# Substitutions in a nanobody designed against ComFB

The target is the late competence development protein ComFB, from Bacillota.

Target sequence: MKKDELKLKNYMEDVVALLLDELTRDRDVCKCELCRLDMMAIALNNLPPKYIVTRKGEVYAKTDLLSRQYRTDVIIQLLKAMEIVSKNPHHSIFED

Starting nanobody, numbered sequentially along the chain as the target is: QVQLVESGGGLVQTGDSLRLSCAASGRTFGEGISGWFRQAPGKERELVAAILGDKGITYYADFAKGRFTISRDNAKNMLYLRMSSLKPEDTAVYYCAAFGPAPSFSPYFDTDYWGQGTQVTVSS

Here is the predicted structure of the unmutated complex.
Amino acid sequence: MKKDELKLKNYMEDVVALLLDELTRDRDVCKCELCRLDMMAIALNNLPPKYIVTRKGEVYAKTDLLSRQYRTDVIIQLLKAMEIVSKNPHHSIFED
Amino acid sequence: QVQLVESGGGLVQTGDSLRLSCAASGRTFGEGISGWFRQAPGKERELVAAILGDKGITYYADFAKGRFTISRDNAKNMLYLRMSSLKPEDTAVYYCAAFGPAPSFSPYFDTDYWGQGTQVTVSS
């Protein structure tokens, strides 16, 4: 039962997305989709992956729990990523 | 050789204020991201506050908002954390940290630097 709902996922992607949104919510940093994805990519490439087998609906509960356990490490990498992207935003390359 | 040295920790009472200082040698705080972290016994290290880049944008953990203030003096190459309304749960070793990137010839991230820590103990 439920094999048609099984997925392999690096749940660090969800943790990074959650914490990046928190970090940028009230800050004067570019929030366009390209800059957001650039920041996530930089952070993910400097964090250990956490692959899990999940079912639909379970991802949000596990993501919330994981974010508390890895919060400091993820925030450090996101702050680094925000600095890099803010100095050289790629959206200016693609907006024409 | 970047070295970070914290000072200003100690034993204080609930409700007291305390200012931590971090002196850096080598690279400056104004060229990257720097911040304060803390670790209580048996707990994971957690971010307290950070200051970003040359614009000085600040970030605070929820427990620090309204009680703690991060600041930076680029002329003296000092990072500060002013802590007020201290509580017993603020008891921890506090670490100063500096993170890349600096302007660099490498396409990779620069090395992160951490101080040795200063103990803050808040008695009830």

All structures here are computed, and the effect of each substitution is inferred from those predictions rather than measured.

Trial 1. Once the Ile33Asp/Thr58Glu/Tyr59Asp variant is adopted, the binder is predicted to bind the target more loosely. The substitutions put three acidic side chains into CDR1 and CDR2, two of them in place of largely hydrophobic ones. Neither version settles on the target in a reliable orientation, so contacts cannot explain the decline. The starting design remains the reference, the design against which the next variant is compared.

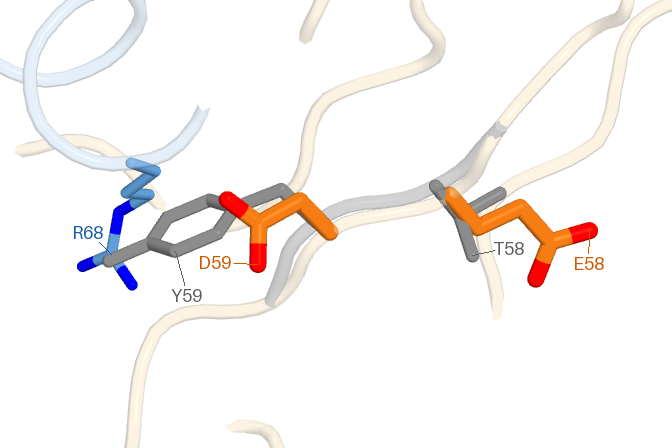
Tyr59Asp and Thr58Glu with target Arg68, the old binder overlaid on the new pose, showing old side chains in gray, new ones in orange and target residues in blue. These views use one predicted model apiece and draw its polar contacts as dashes; the text follows the consensus of the predictions, so the two can differ.

Trial 2. Bottom line on Ala102Pro: improved predicted binding. The binder now takes up a credible position on the target, although the new CDR3 proline makes no consistent contact itself. Proline restricts the backbone, so it may favor a loop shape that presents other residues well. This variant becomes the reference.

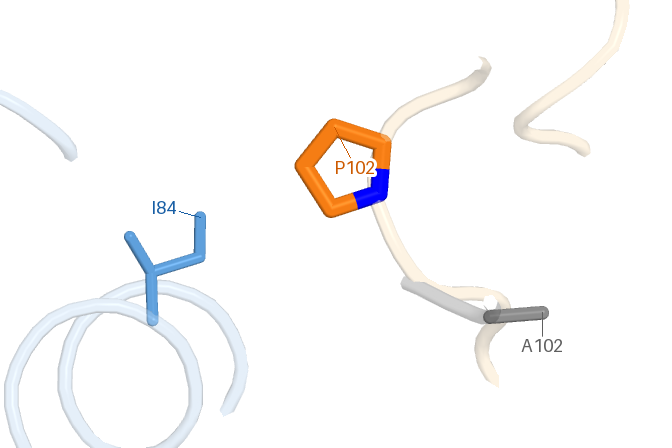
Ala102Pro with target Ile84, the old binder overlaid on the new pose.

Trial 3. If Phe99Leu/Pro102Gly/Asp110Asn is engineered into this binder, the target is expected to find it an essentially unchanged partner. In CDR3, Phe99 lies against target Ile76 and Lys80, which the smaller leucine only grazes. Gly102 gains a backbone hydrogen bond to Lys80, while position 110 stays disengaged. In the framework, Glu46 forms a salt bridge with target Arg68, but binder Lys43 brings a like charge near that same arginine. Gains and losses may cancel, and the reference is kept.

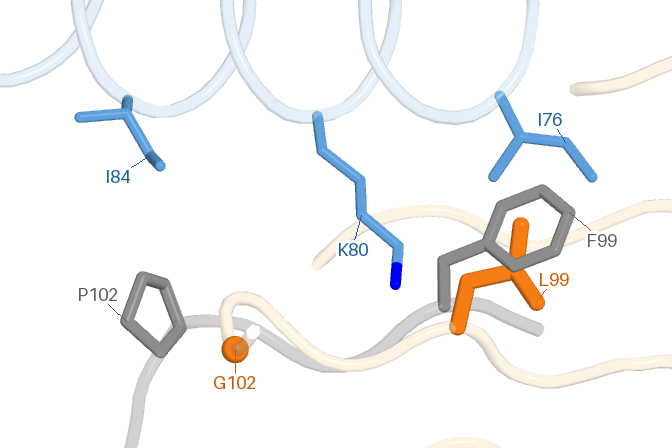
Phe99Leu and Pro102Gly with target Ile76, Lys80 and Ile84.

Trial 4. With Ile57Asp in place, the binder is predicted to bind about as before. This CDR2 residue only brushes target Asp28, whether it is isoleucine or aspartate. Two nearby acids could repel each other, but the contact seems too marginal in this pose to matter. The substitution is not carried forward.

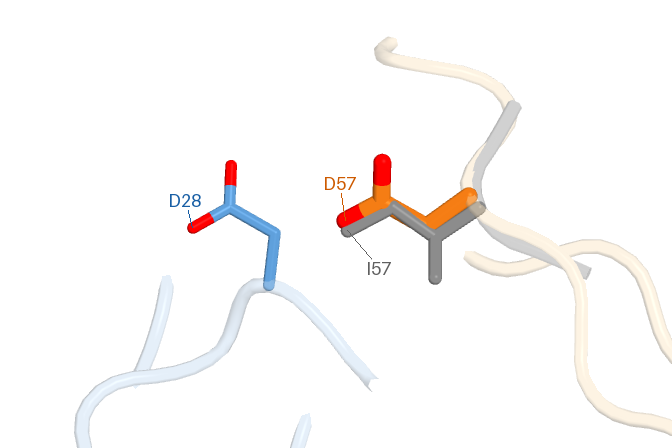
Ile57Asp with target Asp28.

Trial 5. The bottom line on Phe99Tyr is much poorer predicted binding. The binder's phenylalanine rests on target Ile76 and Lys80, whereas the tyrosine variant has no dependable placement. The only chemical addition is a hydroxyl, which may be hard to accommodate here without a hydrogen-bonding partner. The reference retains Phe99.

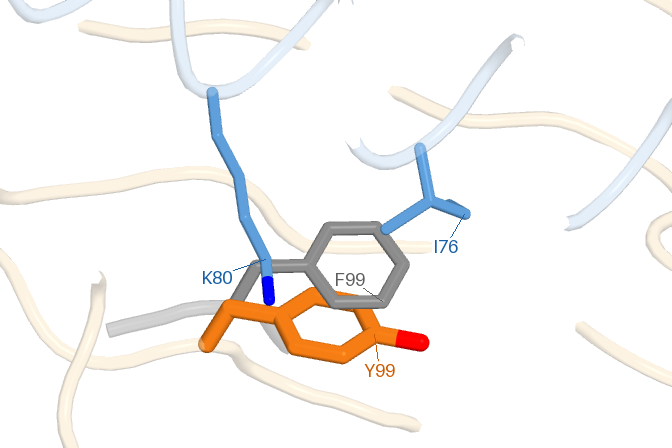
Phe99Tyr with target Ile76 and Lys80.

Trial 6. If Ser104Arg/Phe109Tyr/Asp112Asn is built into the binder, the target is expected to find it a far looser partner. Of these CDR3 residues, only Asp112 engages the target steadily in the reference, through a salt bridge with target Lys80. Asparagine lacks the charge for that pairing, and the model can no longer place the binder with confidence. The missing charge is a plausible cause, though this trial cannot separate the three substitutions. All are discarded.

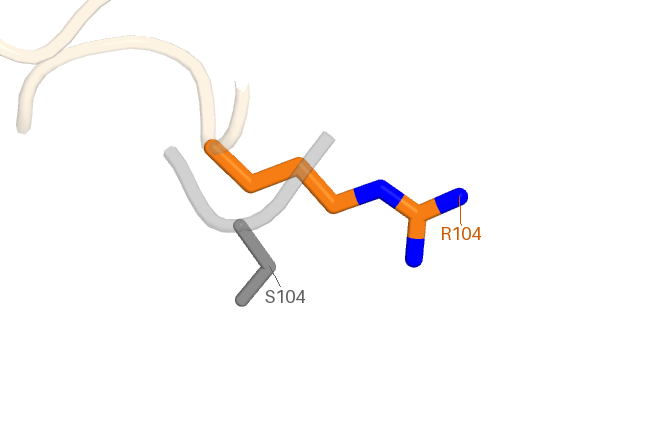
Ser104Arg, with no target residue near enough to be drawn.

Trial 7. Once Leu52Val is adopted, the modelled binder holds the target more loosely. Leu52 in CDR2 sits against a hydrophobic patch formed by target Leu79 and Met82. With valine, the binding orientation becomes uncertain. Valine is shorter and branches close to the backbone, so it probably cannot reach the patch as well. The reference stays as it is.

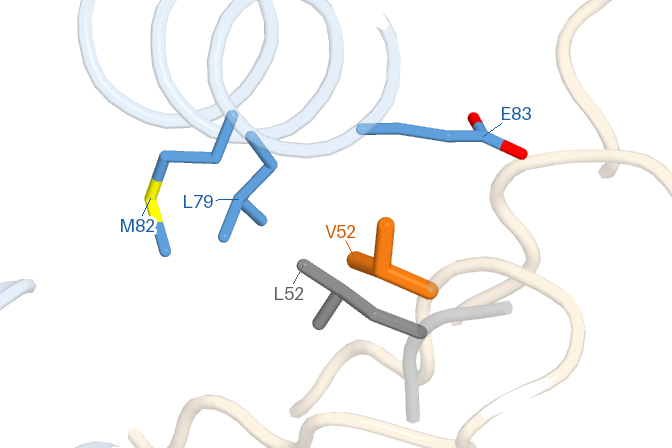
Leu52Val with target Leu79, Met82 and Glu83.

Trial 8. Bottom line on Tyr59Lys: greatly improved predicted binding. The CDR2 tyrosine leans on target Leu23 and Arg27. Lysine lies along target Leu23 and Met82, hydrogen bonds to the Leu23 backbone and forms a salt bridge with target Asp28. A hydrocarbon stem ending in a positive charge appears well suited to this spot, where a hydrophobic surface meets an acidic loop. The binder also shifts, bringing its Ile57 against Asp28. Apparent costs are that binder Thr58 loses its backbone hydrogen bond to Arg27 and framework Lys65 approaches the similarly charged target Arg25. The variant becomes the reference.

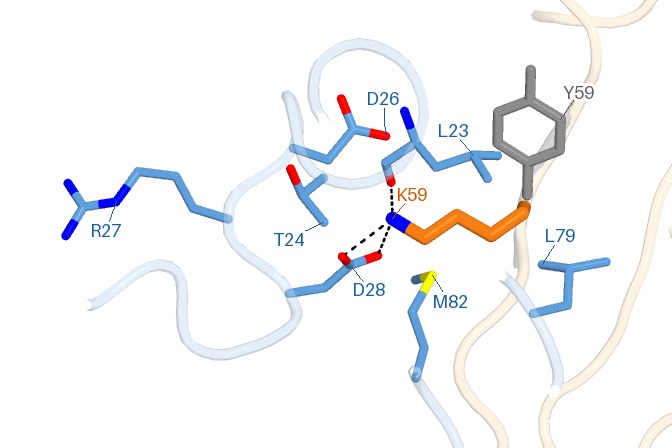
Tyr59Lys with target residues including Leu23, Arg27, Asp28 and Met82.

Trial 9. With Asp54Ser/Phe109Tyr/Thr111Lys engineered in, the target is expected to find the binder much the same partner. Asp54 in CDR2 makes a backbone hydrogen bond to target Glu83 and rests against target Lys87, while serine keeps only a glancing contact with Glu83. CDR3 positions 109 and 111 have no lasting contact in either version. The tolerance of Tyr109 here makes it a less likely cause of the decline in trial 6. The reference is unchanged.

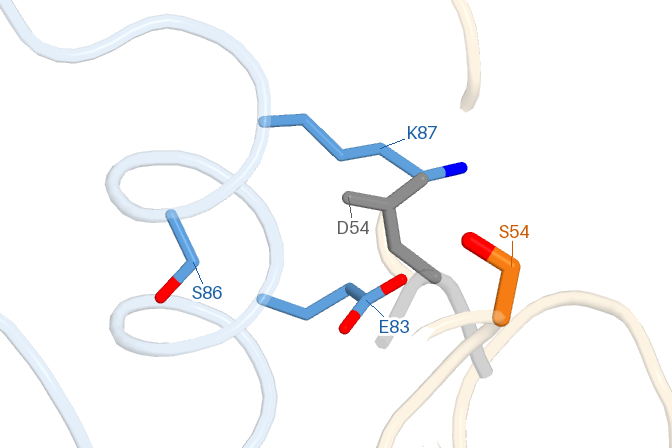
Asp54Ser with target Glu83, Ser86 and Lys87.

Trial 10. Once the Asp112Gln variant is adopted, the binder is predicted to bind far more loosely. Binder Asp112 pairs with target Lys80, and the longer, neutral glutamine leaves the complex without a convincing arrangement. This substitution isolates the position, and together with the asparagine of trial 6 it suggests that an amide cannot stand in for the negative charge. The reference keeps Asp112.

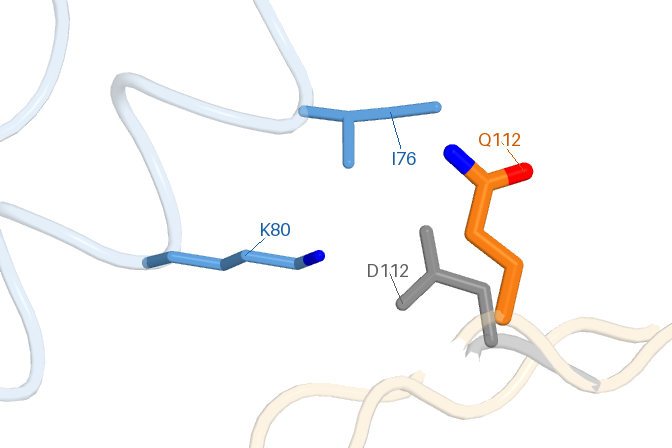
Asp112Gln with target Ile76 and Lys80, the variant overlaid on the earlier design's pose.

Trial 11. For Pro102Ile, the bottom line is sharply poorer predicted binding. In the current reference, the binder's proline nestles against target Ile84. Isoleucine is also hydrophobic, yet no trustworthy pose emerges with it. Its branched bulk may crowd the target helix or alter the CDR3 backbone. Crowding would fit the tolerance of glycine in trial 3, although that came with other substitutions. Pro102 stays.

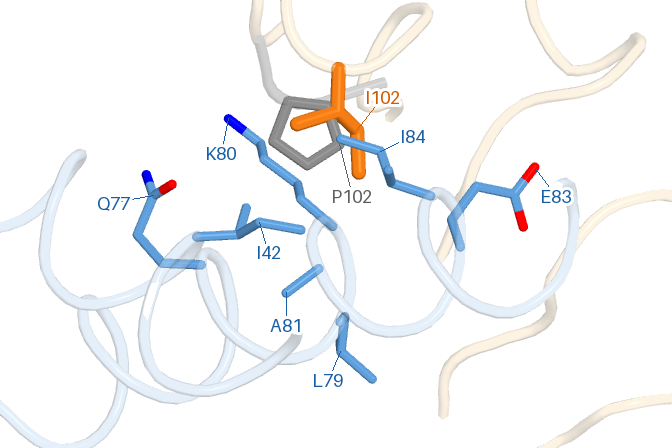
Pro102Ile with target residues including Ile42, Lys80 and Ile84, the variant overlaid on the earlier design's pose.

Trial 12. If Ile33Val is engineered into this binder, the target is predicted to find it a much looser partner. Ile33 in CDR1 fits against target Leu79, Lys80 and Glu83, and with valine the binder's placement becomes unreliable. Valine is just one methyl group smaller, so the fit in these surroundings may be sensitive to shape, but the contacts do not account for so large an effect. The reference is retained.

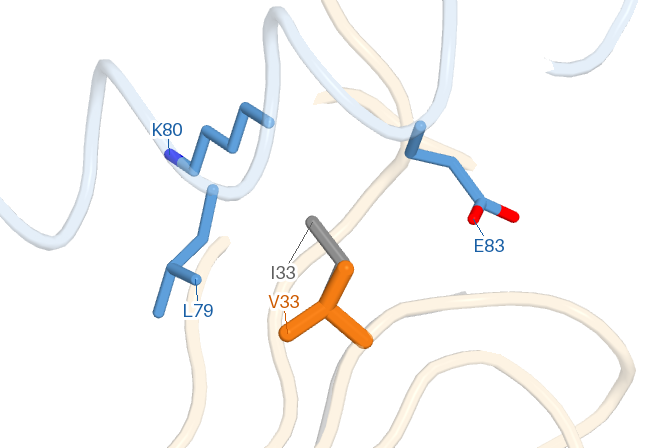
Ile33Val with target Leu79, Lys80 and Glu83.

Trial 13. Carrying Phe99Leu alone, the binder is expected to bind much more loosely. Leucine keeps the contact with target Ile76 but loses the one with target Lys80, and the binder shifts. The broad phenyl ring probably spans the two side chains in a way leucine cannot. The same substitution passed without net cost in trial 3, where its companions or the earlier pose may have masked the loss. Phe99 remains in the reference.

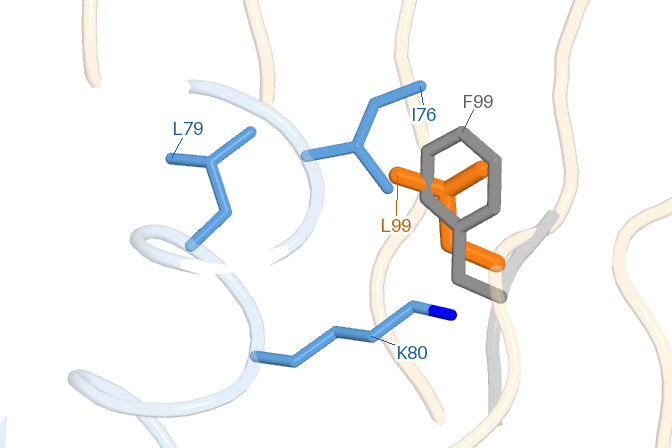
Phe99Leu with target Ile76, Leu79 and Lys80.

Trial 14. Bottom line on Ile33Pro/Leu52Phe/Ser104Arg: improved predicted binding. In the reference, binder Leu52 packs only on target Met82, whereas phenylalanine covers target Val29, Leu79 and Met82. Pro33 keeps isoleucine's contacts with target Leu79 and Glu83 but gives up Lys80, and binder Ala50 now meets Leu79. Arg104 merely skims target Asn45. Fuller coverage of the hydrophobic patch is a reasonable explanation, though no single substitution can be credited. Since proline is also smaller than isoleucine, size alone seems not to explain the valine result in trial 12. All three substitutions enter the reference.

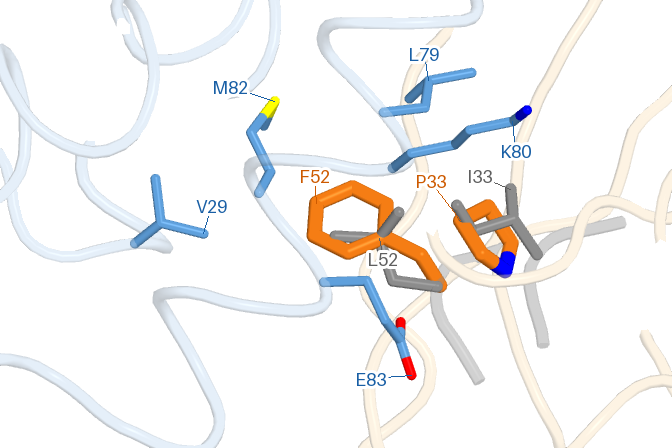
Leu52Phe and Ile33Pro with target Val29, Leu79, Lys80, Met82 and Glu83.

Trial 15. If Thr111Lys is introduced, the target is expected to find the binder an unchanged partner. Neither side chain at this CDR3 position makes a persistent contact, so the added charge apparently has nothing to act on. Binder Phe52 picks up a contact with target Glu83, to no evident benefit. The substitution is left out.

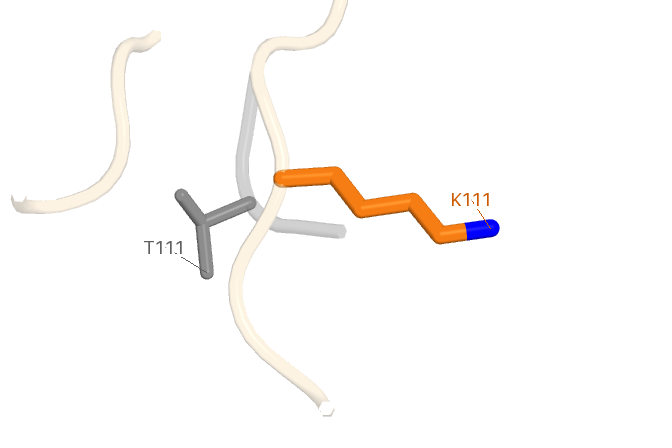
Thr111Lys, with no target residue near enough to be drawn.

Trial 16. Once Asp54Ser is adopted, the binder is predicted to bind much as before. Binder Asp54 now forms a salt bridge with target Lys87 but also sits near the negatively charged target Glu83. Serine removes both the attraction and the repulsion, which may roughly offset each other. Binder Phe52 again gains contact with Glu83. As in trial 9, the aspartate appears dispensable, but with nothing gained the reference keeps it.

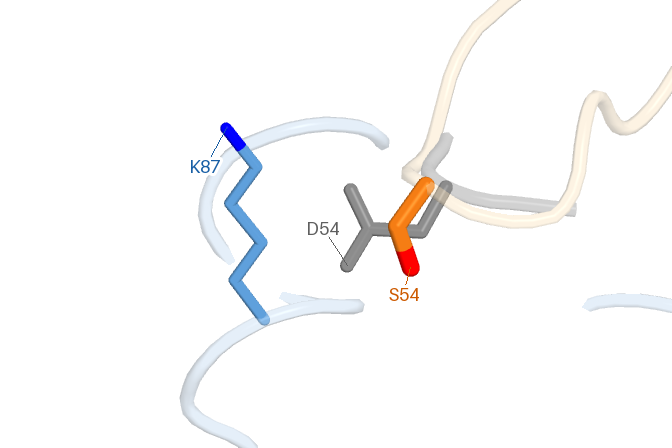
Asp54Ser with target Lys87.

Trial 17. The bottom line on Phe99Tyr in the current reference is far poorer predicted binding. Binder Phe99 still lies on target Ile76 and Lys80, and tyrosine again leaves the orientation unresolved. Seeing the result of trial 5 in a different background strengthens the inference that this site cannot accommodate the hydroxyl. The reference stands.

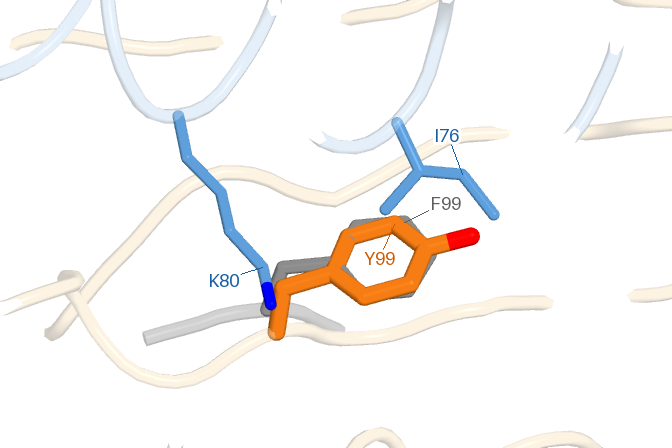
Phe99Tyr with target Ile76 and Lys80.

Trial 18. If Phe52Tyr/Lys59Ser/Phe99Trp is engineered into this binder, the target is predicted to find it a far looser partner. Tyr52 holds on to target Met82 but loses Val29 and Leu79. Ser59 preserves the packing and hydrogen bond with target Leu23 but cannot form the salt bridge to Asp28. Trp99 adds target Leu79 to its contacts with Ile76 and Lys80. The binder shifts, its Ile57 leaving Asp28 and its Thr58 hydrogen bonding to target Arg27. The new contacts apparently fail to make up for the lost packing and charge pairing, though the blame cannot be divided among the substitutions. The variant is set aside.

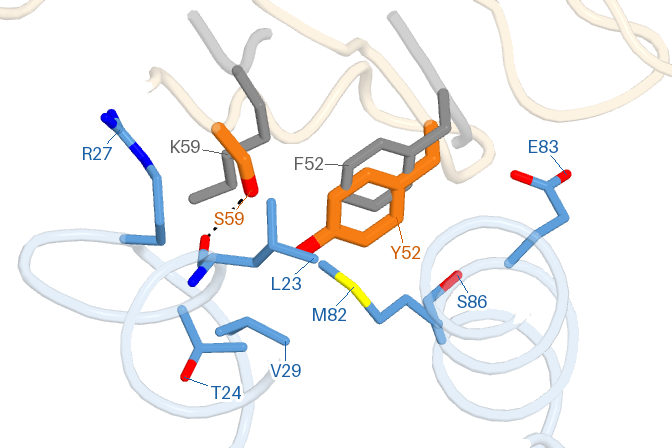
Phe52Tyr and Lys59Ser with target residues including Leu23, Arg27, Val29 and Met82.

The best design overall is the reference from trial 14, carrying Ile33Pro/Leu52Phe/Tyr59Lys/Ala102Pro/Ser104Arg. It is predicted to bind far better than the starting nanobody, and its modelled interface is moderately confident.

Final sequence: QVQLVESGGGLVQTGDSLRLSCAASGRTFGEGPSGWFRQAPGKERELVAAIFGDKGITKYADFAKGRFTISRDNAKNMLYLRMSSLKPEDTAVYYCAAFGPPPRFSPYFDTDYWGQGTQVTVSS

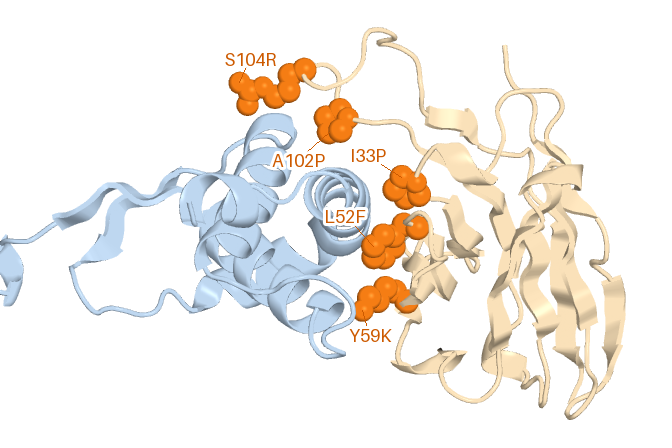
The whole final complex, with the target in pale blue, the binder in pale orange and the side chains that differ from the start as orange spheres.

The predictions favor a binder that covers the helical surface from target Thr72 to Ile84 with closely fitting nonpolar side chains. Phenylalanine is preferred at binder position 99, across target Ile76 and Lys80. Compact proline suits position 102, beside target Lys80 and Ile84. Phe52 and Pro33 cover the region around target Leu79, although they are supported only as part of a combined change. Binder Phe37 and Trp114 on target Ile76, and Phe105 on target Ile42 and Ile84, extend the packing but are untested.

The predictions also favor two charge pairs: binder Asp112 with target Lys80, and binder Lys59 with target Asp28, where the lysine's stem also lies on Leu23. Not every salt bridge matters equally, as binder Asp54 can become serine with little computed effect. Binder position 111, which makes no steady contact, is similarly tolerant of lysine.

The substitutions to avoid, on these predictions, are tyrosine or leucine at binder position 99, valine at 33 or 52, isoleucine at 102 and a neutral amide at 112.